# Antibody side chains against a phasin domain-containing protein

The surface covered by the binder was a helical stretch of a phasin domain-containing protein from Gammaproteobacteria, with a mix of nonpolar, polar and charged side chains. The binder was an antibody Fv, numbered here sequentially along each chain. Every structure and outcome below was a computer prediction, and none was measured in a laboratory.

Target sequence: MFEKMMTDMQAMMKPYQENLGGKQFQPISNLMILQAKTLEKLGSEQTRFYTECVEAITKQVENITKTTDKSKLQEAQVNFAQDMQSRVSRLFKTNMDIITEARENATSEVEALKTQAKAKA

Starting design: VH: QVQLQESGPGLVAPSQSLSITCTVSGFSLSKYKVNWVRQPPGKGLEWLGMIYKGGGAAYNSALKSRLSISKDNSKSQVFLKMNSLHTDDTARYYCARQKGSYLGYWGQGTTLTVSS VL: DIVLTQSPASLSASVGETVTITCRASGNVGFSLAWYQQKQGKSPQLLVYYAFILEDGVPSRFSGSGSGTQYSLKINSLQPEDFGSYYCQHDDGDSLTFGGGTKLEIK

The predicted pose of the binder on its target:
């Protein structure tokens, strides 16, 4: 879905690249592709998080229905809460890593534009 | 195993130049930024500069006229050069790998003494 | 051009005590703040990143908190191995900044 949208945007930009001296638009096209890839990574991680949480919840429900020992049920609930906290922390870390890398890559594309502008001057 | 190791001259006279090499293993310099940080004896950490994945560099603004950072991806080496050394440049010099906004892996550091 | 001001500059505490070290930023740093521990004669080691996430292997008695311009590292139930120097750090994409450090000494 995101890949189709980005492919369509790149196809729309191609005539301008070819007609206006391609190199001037390459860093701009790369920034648009970078934004699309960043959104795809974030969406993929959100989907994975959701799927893993549903699986963990399903397993916890099974543990609850099979276990009658109050002590074992309390231990299972504590372990489940800790597991869910860990999953939330991991998602936040992954999202921050993705966003930070995207910012770094965008900075590199902006520096490429500045270098191209200086070379033409 | 991610590792970084600094090597440098140890002792240098004032007004000369410093060249320190950071040799890395367990990761590609094309995928991670590397930072240079120094620590004068008994003092805190001072960021010197970094090299981006693509080979560009950024520098501490107070030192940038004297600093040059480069790398050789095929040799897994990052180079720090500093000109016009002063005795105040006496410090332990570290390289560190950056991921996200943090430095997870540090070299052991190499000591530079600037003395006549 | 963010400046990080750590306080206190030095701190004496006994084993078993709880201590808090603060890092004040001159502008909003968001979640781009990390904490490092440095023991005498050793390289710095990452403790906390993105303001509150513990690095793998760091004991749970360490915790980071804060937002905007005010951040804290809290150490519960101090152990003998916790004494050393602590630094906060911010990354704005083009440069890194370290706080001035906090030396934690045994009382």
């Amino acid at each position: 879905m995101f890949e189709k949208m980005m492919t369509d945007m790149q196809a729309m930009m191609k005539p301008y690249q070819e007609n206006l001296g391609g190199k001037q638009f390459q860093p701009i096209s790369n920034l648009m592709i970078l934004q699309a890839k960043t959104l795809e990574k974030l969406g993929s991680e959100q989907t994975r998080f959701y799927t893993e949480c549903v699986e963990a919840i399903t397993k916890q429900v099974e543990n609850i229905t099979k276990t009658t020992d109050k002590s074992k049920l309390q231990e299972a609930q504590v372990n489940f809460a800790q597991d869910m906290q860990s999953r939330v922390s991991r998602l936040f870390k992954t999202n921050m890593d993705i966003i930070t890398e995207a910012r770094e890559n965008a900075t590199s594309e902006v520096e490429a534009l500045k270098t191209q502008a200086k070379a033409k001057a | 195993q991610v590792q970084l190791q600094e090597s440098g001259p140890g002792l240098v006279a004032p007004s000369q130049s410093l060249s320190i090499t950071c040799t890395v293993s367990g990761f590609s310099l094309s995928k991670y930024k590397v930072n240079w940080v120094r620590q004068p004896p008994g003092k805190g950490l001072e960021w010197l500069g970094m090299i981006y994945k693509g080979g560009g560099a950024a520098y501490n603004s107070a030192l940038k006229s004297r600093l040059s950072i480069s790398k050789d991806n095929s040799k897994s080496q990052v180079f720090l050069k500093m000109n016009s050394l002063h005795t105040d440049d006496t410090a332990r010099y570290y390289c560190a790998r950056q991921k996200g906004s943090y430095l997870g892996y540090w070299g052991q550091g190499t000591t530079l003494t600037v003395s006549s | 051009d963010i400046v990080l001001t750590q306080s206190p500059a030095s701190l004496s505490a006994s084993v078993g005590e709880t201590v808090t070290i603060t890092c004040r930023a001159s502008g909003n740093v968001g979640f781009s703040l990390a904490w490092y521990q440095q023991k005498q004669g050793k390289s710095p080691q990452l403790l906390v990143y993105y303001a509150f996430i513990l690095e793998d292997g760091v004991p749970s008695r360490f915790s980071g908190s804060g937002s905007g311009t005010q951040y804290s590292l809290k150490i519960n139930s101090l152990q003998p191995e916790d004494f050393g120097s602590y630094y906060c750090q911010h990354d704005d994409g083009d440069s890194l900044t370290f706080g001035g450090g906090t030396k934690l000494e045994i009382k």

## Mutant 1

The light chain received two swaps, S to V at position 32 in CDR-L1 and F to I at position 52 in CDR-L2. The starting design had no reliable placement, so the old contacts were unknown. Owing to this pair, the predicted complex strengthened, and the mutant became the best design so far. Light I52 rested against target F92, while light V32 grazed target M96 and R103. Both plausibly suited this largely nonpolar patch, but their effects were not separated.

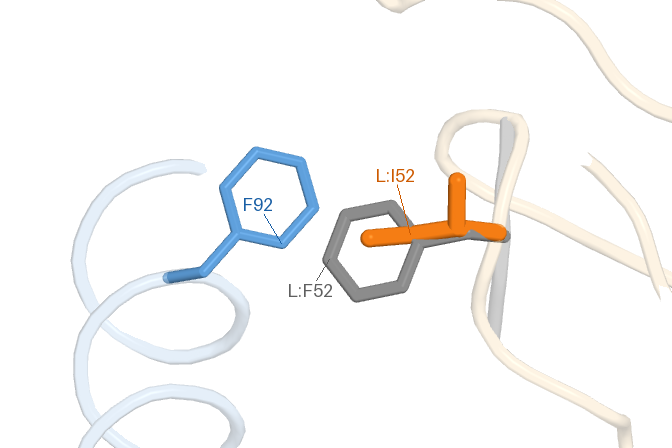
Light F to I at position 52 beside target F92, with the old binder laid onto the new pose, the old side chain gray, the new one orange and the target blue. Each close-up shows one of several predicted models, with close polar atoms joined by dashes; a bond that most other predictions lack is treated as absent in the text.

## Mutant 2

Heavy Y to D at position 52 in CDR-H2 accompanied light G to L at position 30 in CDR-L1. The tyrosine had leaned on target T107 and E111, and the glycine had brushed target M1 and M96. When assessed, the binder was predicted to perform about like the best design so far, and neither swap was kept. The pose shifted, heavy D52 found no steady partner, and light L30 only skimmed target M96. Heavy K53 lost its salt bridge to target E104, and light Y50 its packing against target T100. The contacts did not explain why these losses were tolerated.

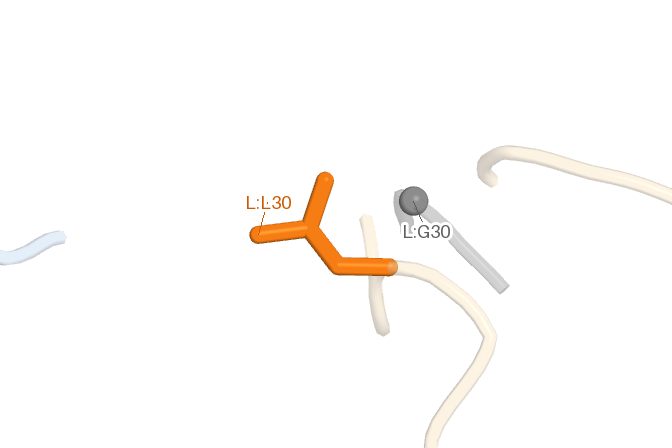
Light G to L at position 30, with no target residue near enough to draw.

## Mutant 3

The swaps were heavy K to W at position 33 and K to Y at position 53, plus light F to M at position 31 and G to D at position 93. Both lysines had met target E104, heavy K53 through a salt bridge. Light F31 had lain against target F92, and light G93 had grazed target R103 and T107. Grafting these onto the best design so far greatly loosened its predicted grip, and they were dropped. No dependable pose remained. Removing two positive charges beside target E104 may have contributed.

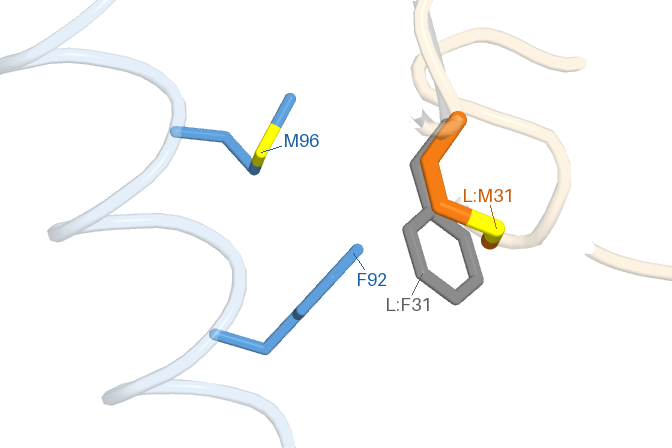
Light F to M at position 31 near target F92 and M96, overlaid on the earlier pose.

## Mutant 4

Heavy Y to R at position 52 came with light V to I at position 32, Y to R at position 50 and I to T at position 53. Heavy Y52 had contacted target T107 and E111, and light V32 had skimmed target M96 and R103. In CDR-L2, light Y50 had covered target F92, M96, D97 and T100, hydrogen bonding to the last two, while light I53 had met target F92 and K93. The model said the set weakened the interface severely, so it was discarded. The binder could not be placed reliably, perhaps partly because arginine could not stand in for the ring and hydroxyl of light Y50.

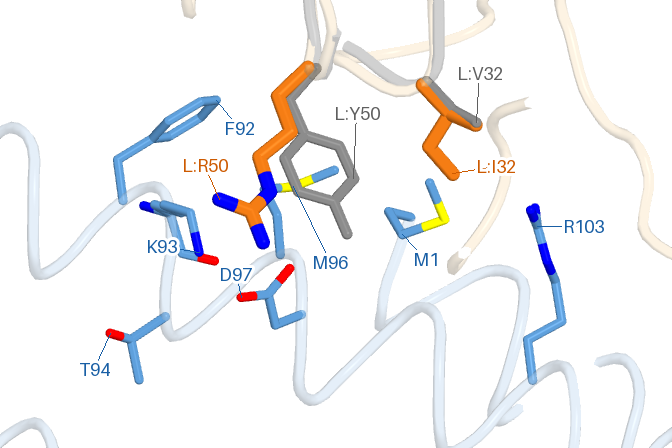
Light Y to R at position 50 and V to I at position 32, overlaid on the earlier pose near target F92, M96, D97 and R103.

## Mutant 5

The only swap was heavy S to T at position 101 in CDR-H3, where serine had lightly touched target T100 and R103. Owing to it, the modelled complex strengthened, and the swap was carried forward. Heavy T101 settled against target T100, its extra methyl group probably filling a small gap.

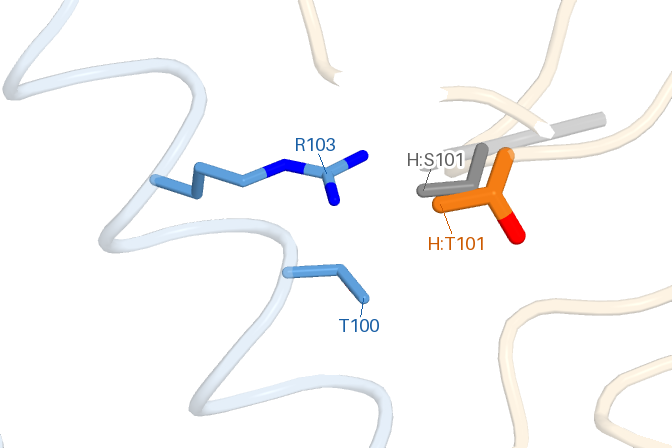
Heavy S to T at position 101 with target T100 and R103.

## Mutant 6

Light F to N at position 31 replaced a ring that had rested on target F92 and M96. On assessment, the binder was predicted to fall far short of the best design so far, and phenylalanine stayed. No credible pose emerged. Small, polar asparagine was probably a poor cover for these two greasy side chains.

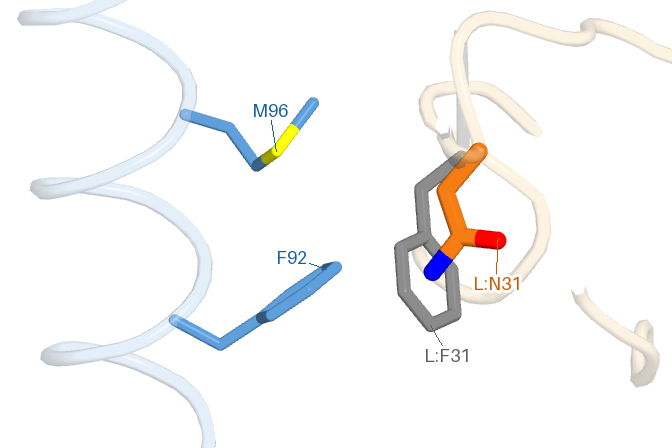
Light F to N at position 31, overlaid on the earlier pose beside target F92 and M96.

## Mutant 7

Light G to V at position 93 in CDR-L3 added a side chain where glycine had just reached target R103. Grafting it onto the best design so far left the predicted grip about the same, and it was not adopted. Light V93 met target M12, a nonpolar contact that apparently brought little net benefit.

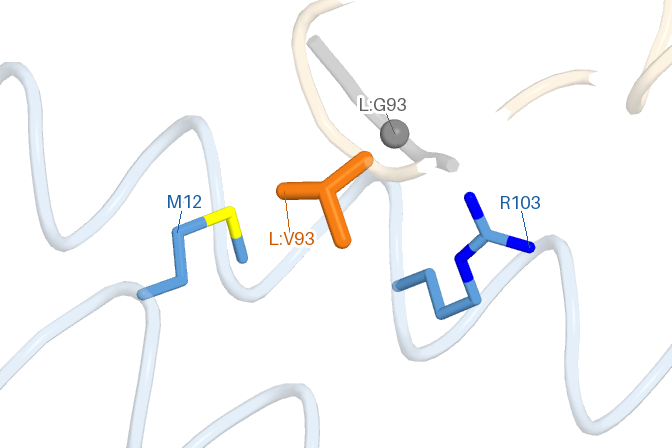
Light G to V at position 93 with target M12 and R103, the old binder overlaid on the new pose.

## Mutant 8

The light swaps were F to V at position 31, which had covered target F92 and M96, and D to M at position 92, which had grazed target R103. The model said they weakened the interface sharply, and both were dropped. The binder had no reliable placement. Valine is nonpolar but may have lacked the ring's reach, although the second swap could also have mattered.

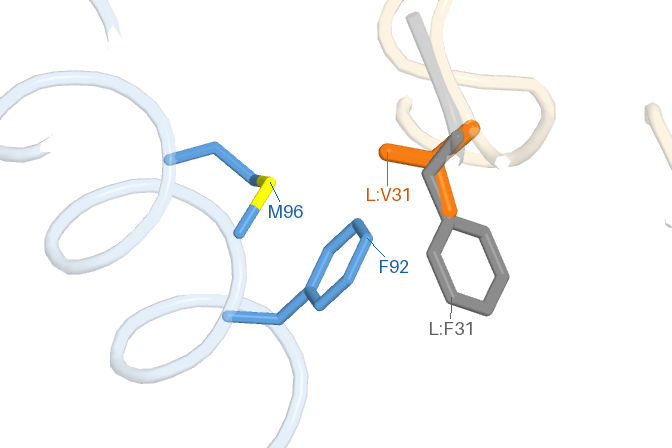
Light F to V at position 31 beside target F92 and M96.

## Mutant 9

The light chain took F to M at position 31, V to T at position 32, I to T at position 52 and I to L at position 53. Together the old residues had covered target F92, K93 and M96 and brushed R103. Owing to these swaps, the predicted complex weakened, and none was kept. Light M31 held target F92 but not M96, light T52 scarcely reached target F92, light T32 met target M1, and light L53 preserved the old contacts. Light Y50 lost its packing against target D97 and its hydrogen bond to target T100. Thinner coverage of this patch was a likely cause.

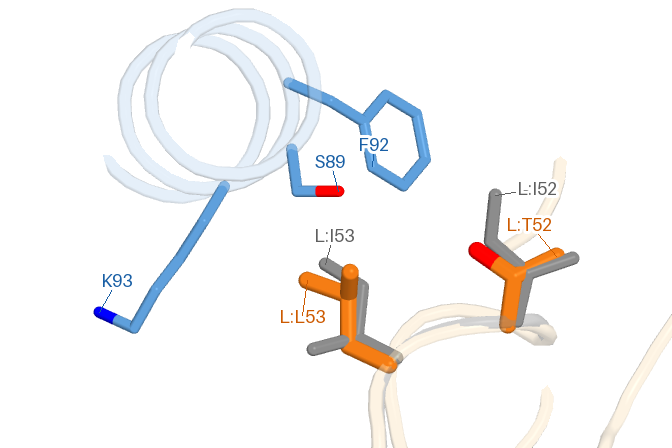
Light I to L at position 53 and I to T at position 52 near target S89, F92 and K93, the old binder overlaid on the new pose.

## Mutant 10

The light swaps were G to P at position 30, F to I at position 31, I to P at position 52 and G to A at position 93. The first three sites had bordered target F92 or M96, and the last had grazed target R103. When assessed, the binder was predicted to underperform the best design so far by a wide margin and was set aside. No trustworthy pose remained. The missing ring, or prolines constraining two loops, could have been responsible.

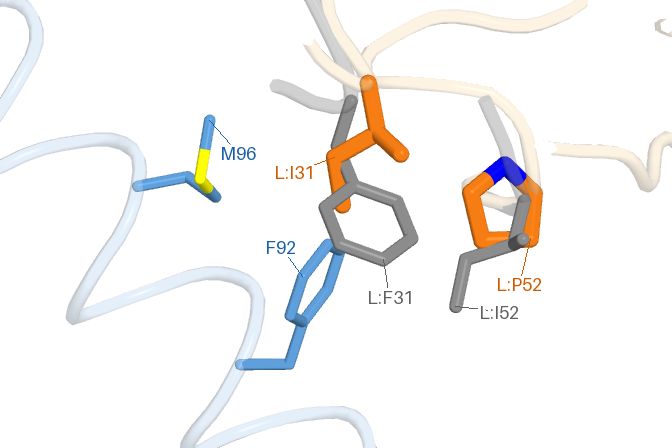
Light F to I at position 31 and I to P at position 52 with target F92 and M96.

## Mutant 11

The light chain received G to Q at position 30, Y to E at position 50, D to Y at position 91 and G to R at position 93. The glycines had skimmed target M96 and R103. Light Y50 had engaged target F92, M96, D97 and T100, and light D91 had held target R103 through a salt bridge and a backbone hydrogen bond. Grafting on this set loosened the predicted grip, so it was dropped.

The binder adopted a different pose. Light Q30 hydrogen bonded to target S44, and light E50 met target L34 and K37 and formed a salt bridge with target K41. Light Y91 touched target E101, while light R93 lay against target D97 and paired with E101. These contacts apparently did not repay the loss of the old ones.

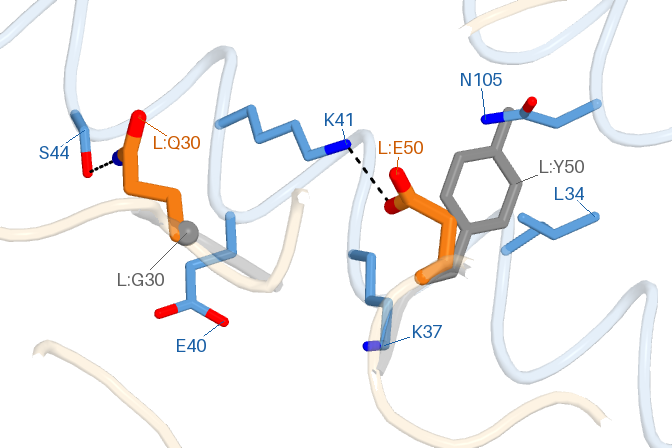
Light Y to E at position 50 and G to Q at position 30 near target L34, K37, K41 and S44, the old binder overlaid on the new pose.

## Mutant 12

Light I to A at position 53 was paired with light G to Y at position 93. The isoleucine had spanned target F92 and K93, and the glycine had brushed target R103. The model said the pair weakened the interface greatly, and neither was retained. In a shifted pose, light A53 reached only target K93, while light Y93 met target K23 and T107. Lost cover on target F92, added bulk in CDR-L3, or both may have unsettled the fit.

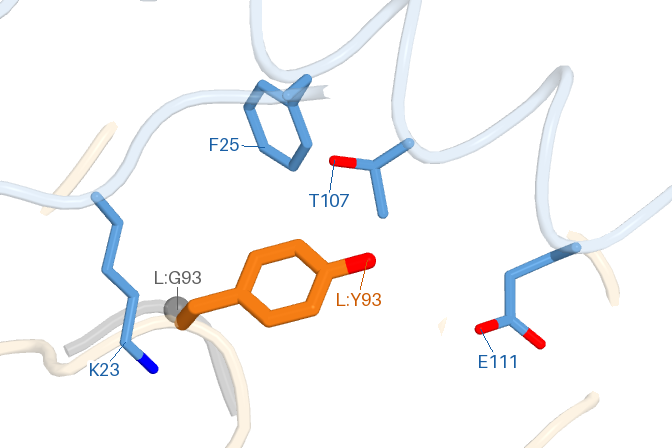
Light G to Y at position 93 with target K23, F25, T107 and E111, the old binder overlaid on the new pose.

## Mutant 13

The light swaps were G to F at position 30, which had grazed target M96, and I to M at position 53, which had spanned target F92 and K93. Owing to them, the computed complex strengthened, and both were carried forward. Light F30 reached target D8, A11 and M12, while light M53 kept isoleucine's partners. The added surface may have helped, though neither swap was tested alone.

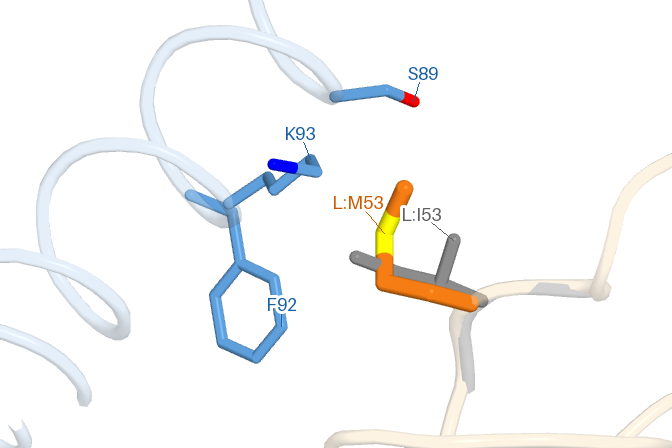
Light I to M at position 53 with target S89, F92 and K93, the old binder overlaid on the new pose.

## Mutant 14

Heavy G to D at position 104 joined light M to E at position 53, S to A at position 95 and L to I at position 96. Only light M53 had made steady contact, with target F92 and K93. Once assessed, the binder was predicted to trail the best design so far badly and was discarded. It could not be placed with confidence. Glutamate may have been ill suited to target F92 despite the neighbouring lysine, or the other swaps may have disturbed the loops.

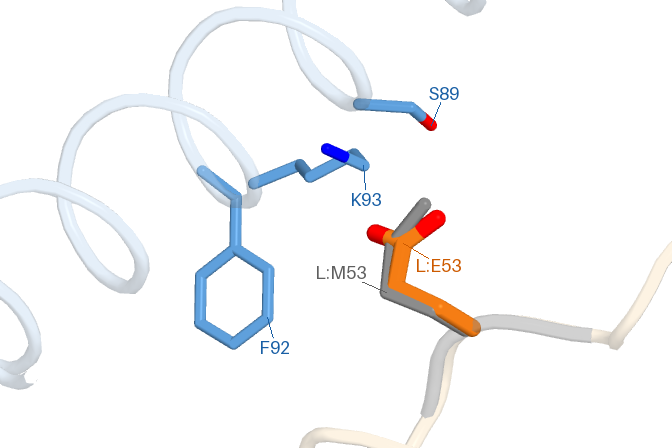
Light M to E at position 53, overlaid on the earlier pose near target S89, F92 and K93.

## Mutant 15

Heavy G to K at position 100 joined light D to S at position 92, G to V at position 93 and D to L at position 94. Light D92 and G93 had grazed target R103, and the other two had lacked steady partners. Grafting these onto the best design so far improved its predicted grip, and all were kept.

Heavy K100 lay along target D97 and formed a salt bridge with target E101. Light V93 covered target R103, E104 and T107, light L94 met target T107 and E111, and light S92 still only brushed target R103. The salt bridge to target E104 passed from heavy K53 to heavy K33. Better charge matching and broader packing probably acted together, since light V93 alone had made little difference earlier.

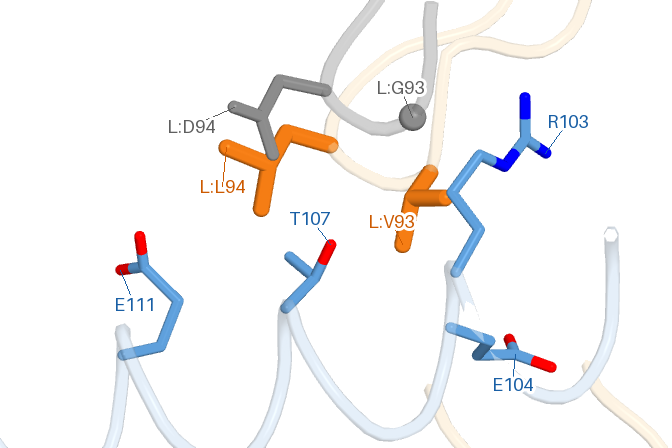
Light G to V at position 93 and D to L at position 94 with target R103, E104, T107 and E111.

## The final design

Mutant 15 was the overall best, combining its swaps with those of mutants 1, 5 and 13. It had a confidently modelled interface and was predicted to be far better than the start.

Final design: VH: QVQLQESGPGLVAPSQSLSITCTVSGFSLSKYKVNWVRQPPGKGLEWLGMIYKGGGAAYNSALKSRLSISKDNSKSQVFLKMNSLHTDDTARYYCARQKKTYLGYWGQGTTLTVSS VL: DIVLTQSPASLSASVGETVTITCRASGNVFFVLAWYQQKQGKSPQLLVYYAIMLEDGVPSRFSGSGSGTQYSLKINSLQPEDFGSYYCQHDSVLSLTFGGGTKLEIK

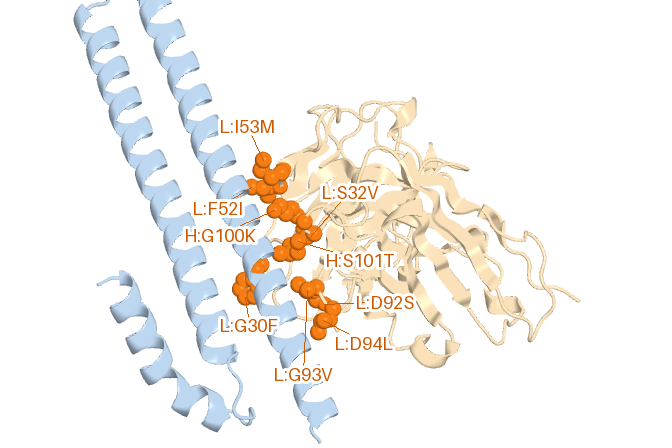
The whole final complex, with the target pale blue, the binder pale orange and side chains that differ from the start as orange spheres.

## What this target wanted

The predictions favored aromatic and sizeable nonpolar side chains over target F92, K93 and M96, supplied by light F31, Y49, Y50, I52 and M53. Light Y50 also hydrogen bonded to target D97 and T100, and threonine was preferred to serine at heavy position 101, against target T100. Further along, they favored opposite charges, with heavy K100 at target E101, light D91 at target R103 and heavy K33 at target E104. Aliphatic light V93 and L94 extended the packing to target T107 and E111.

The predictions argued most clearly against replacing light F31, since every mutant that did so fared worse, including one with asparagine as its only swap. They also disfavored charged residues at light position 50, small or polar ones at light position 53, prolines at light positions 30 and 52, and bulky aromatics in place of heavy K33 or light D91, although that evidence came only from combined swaps.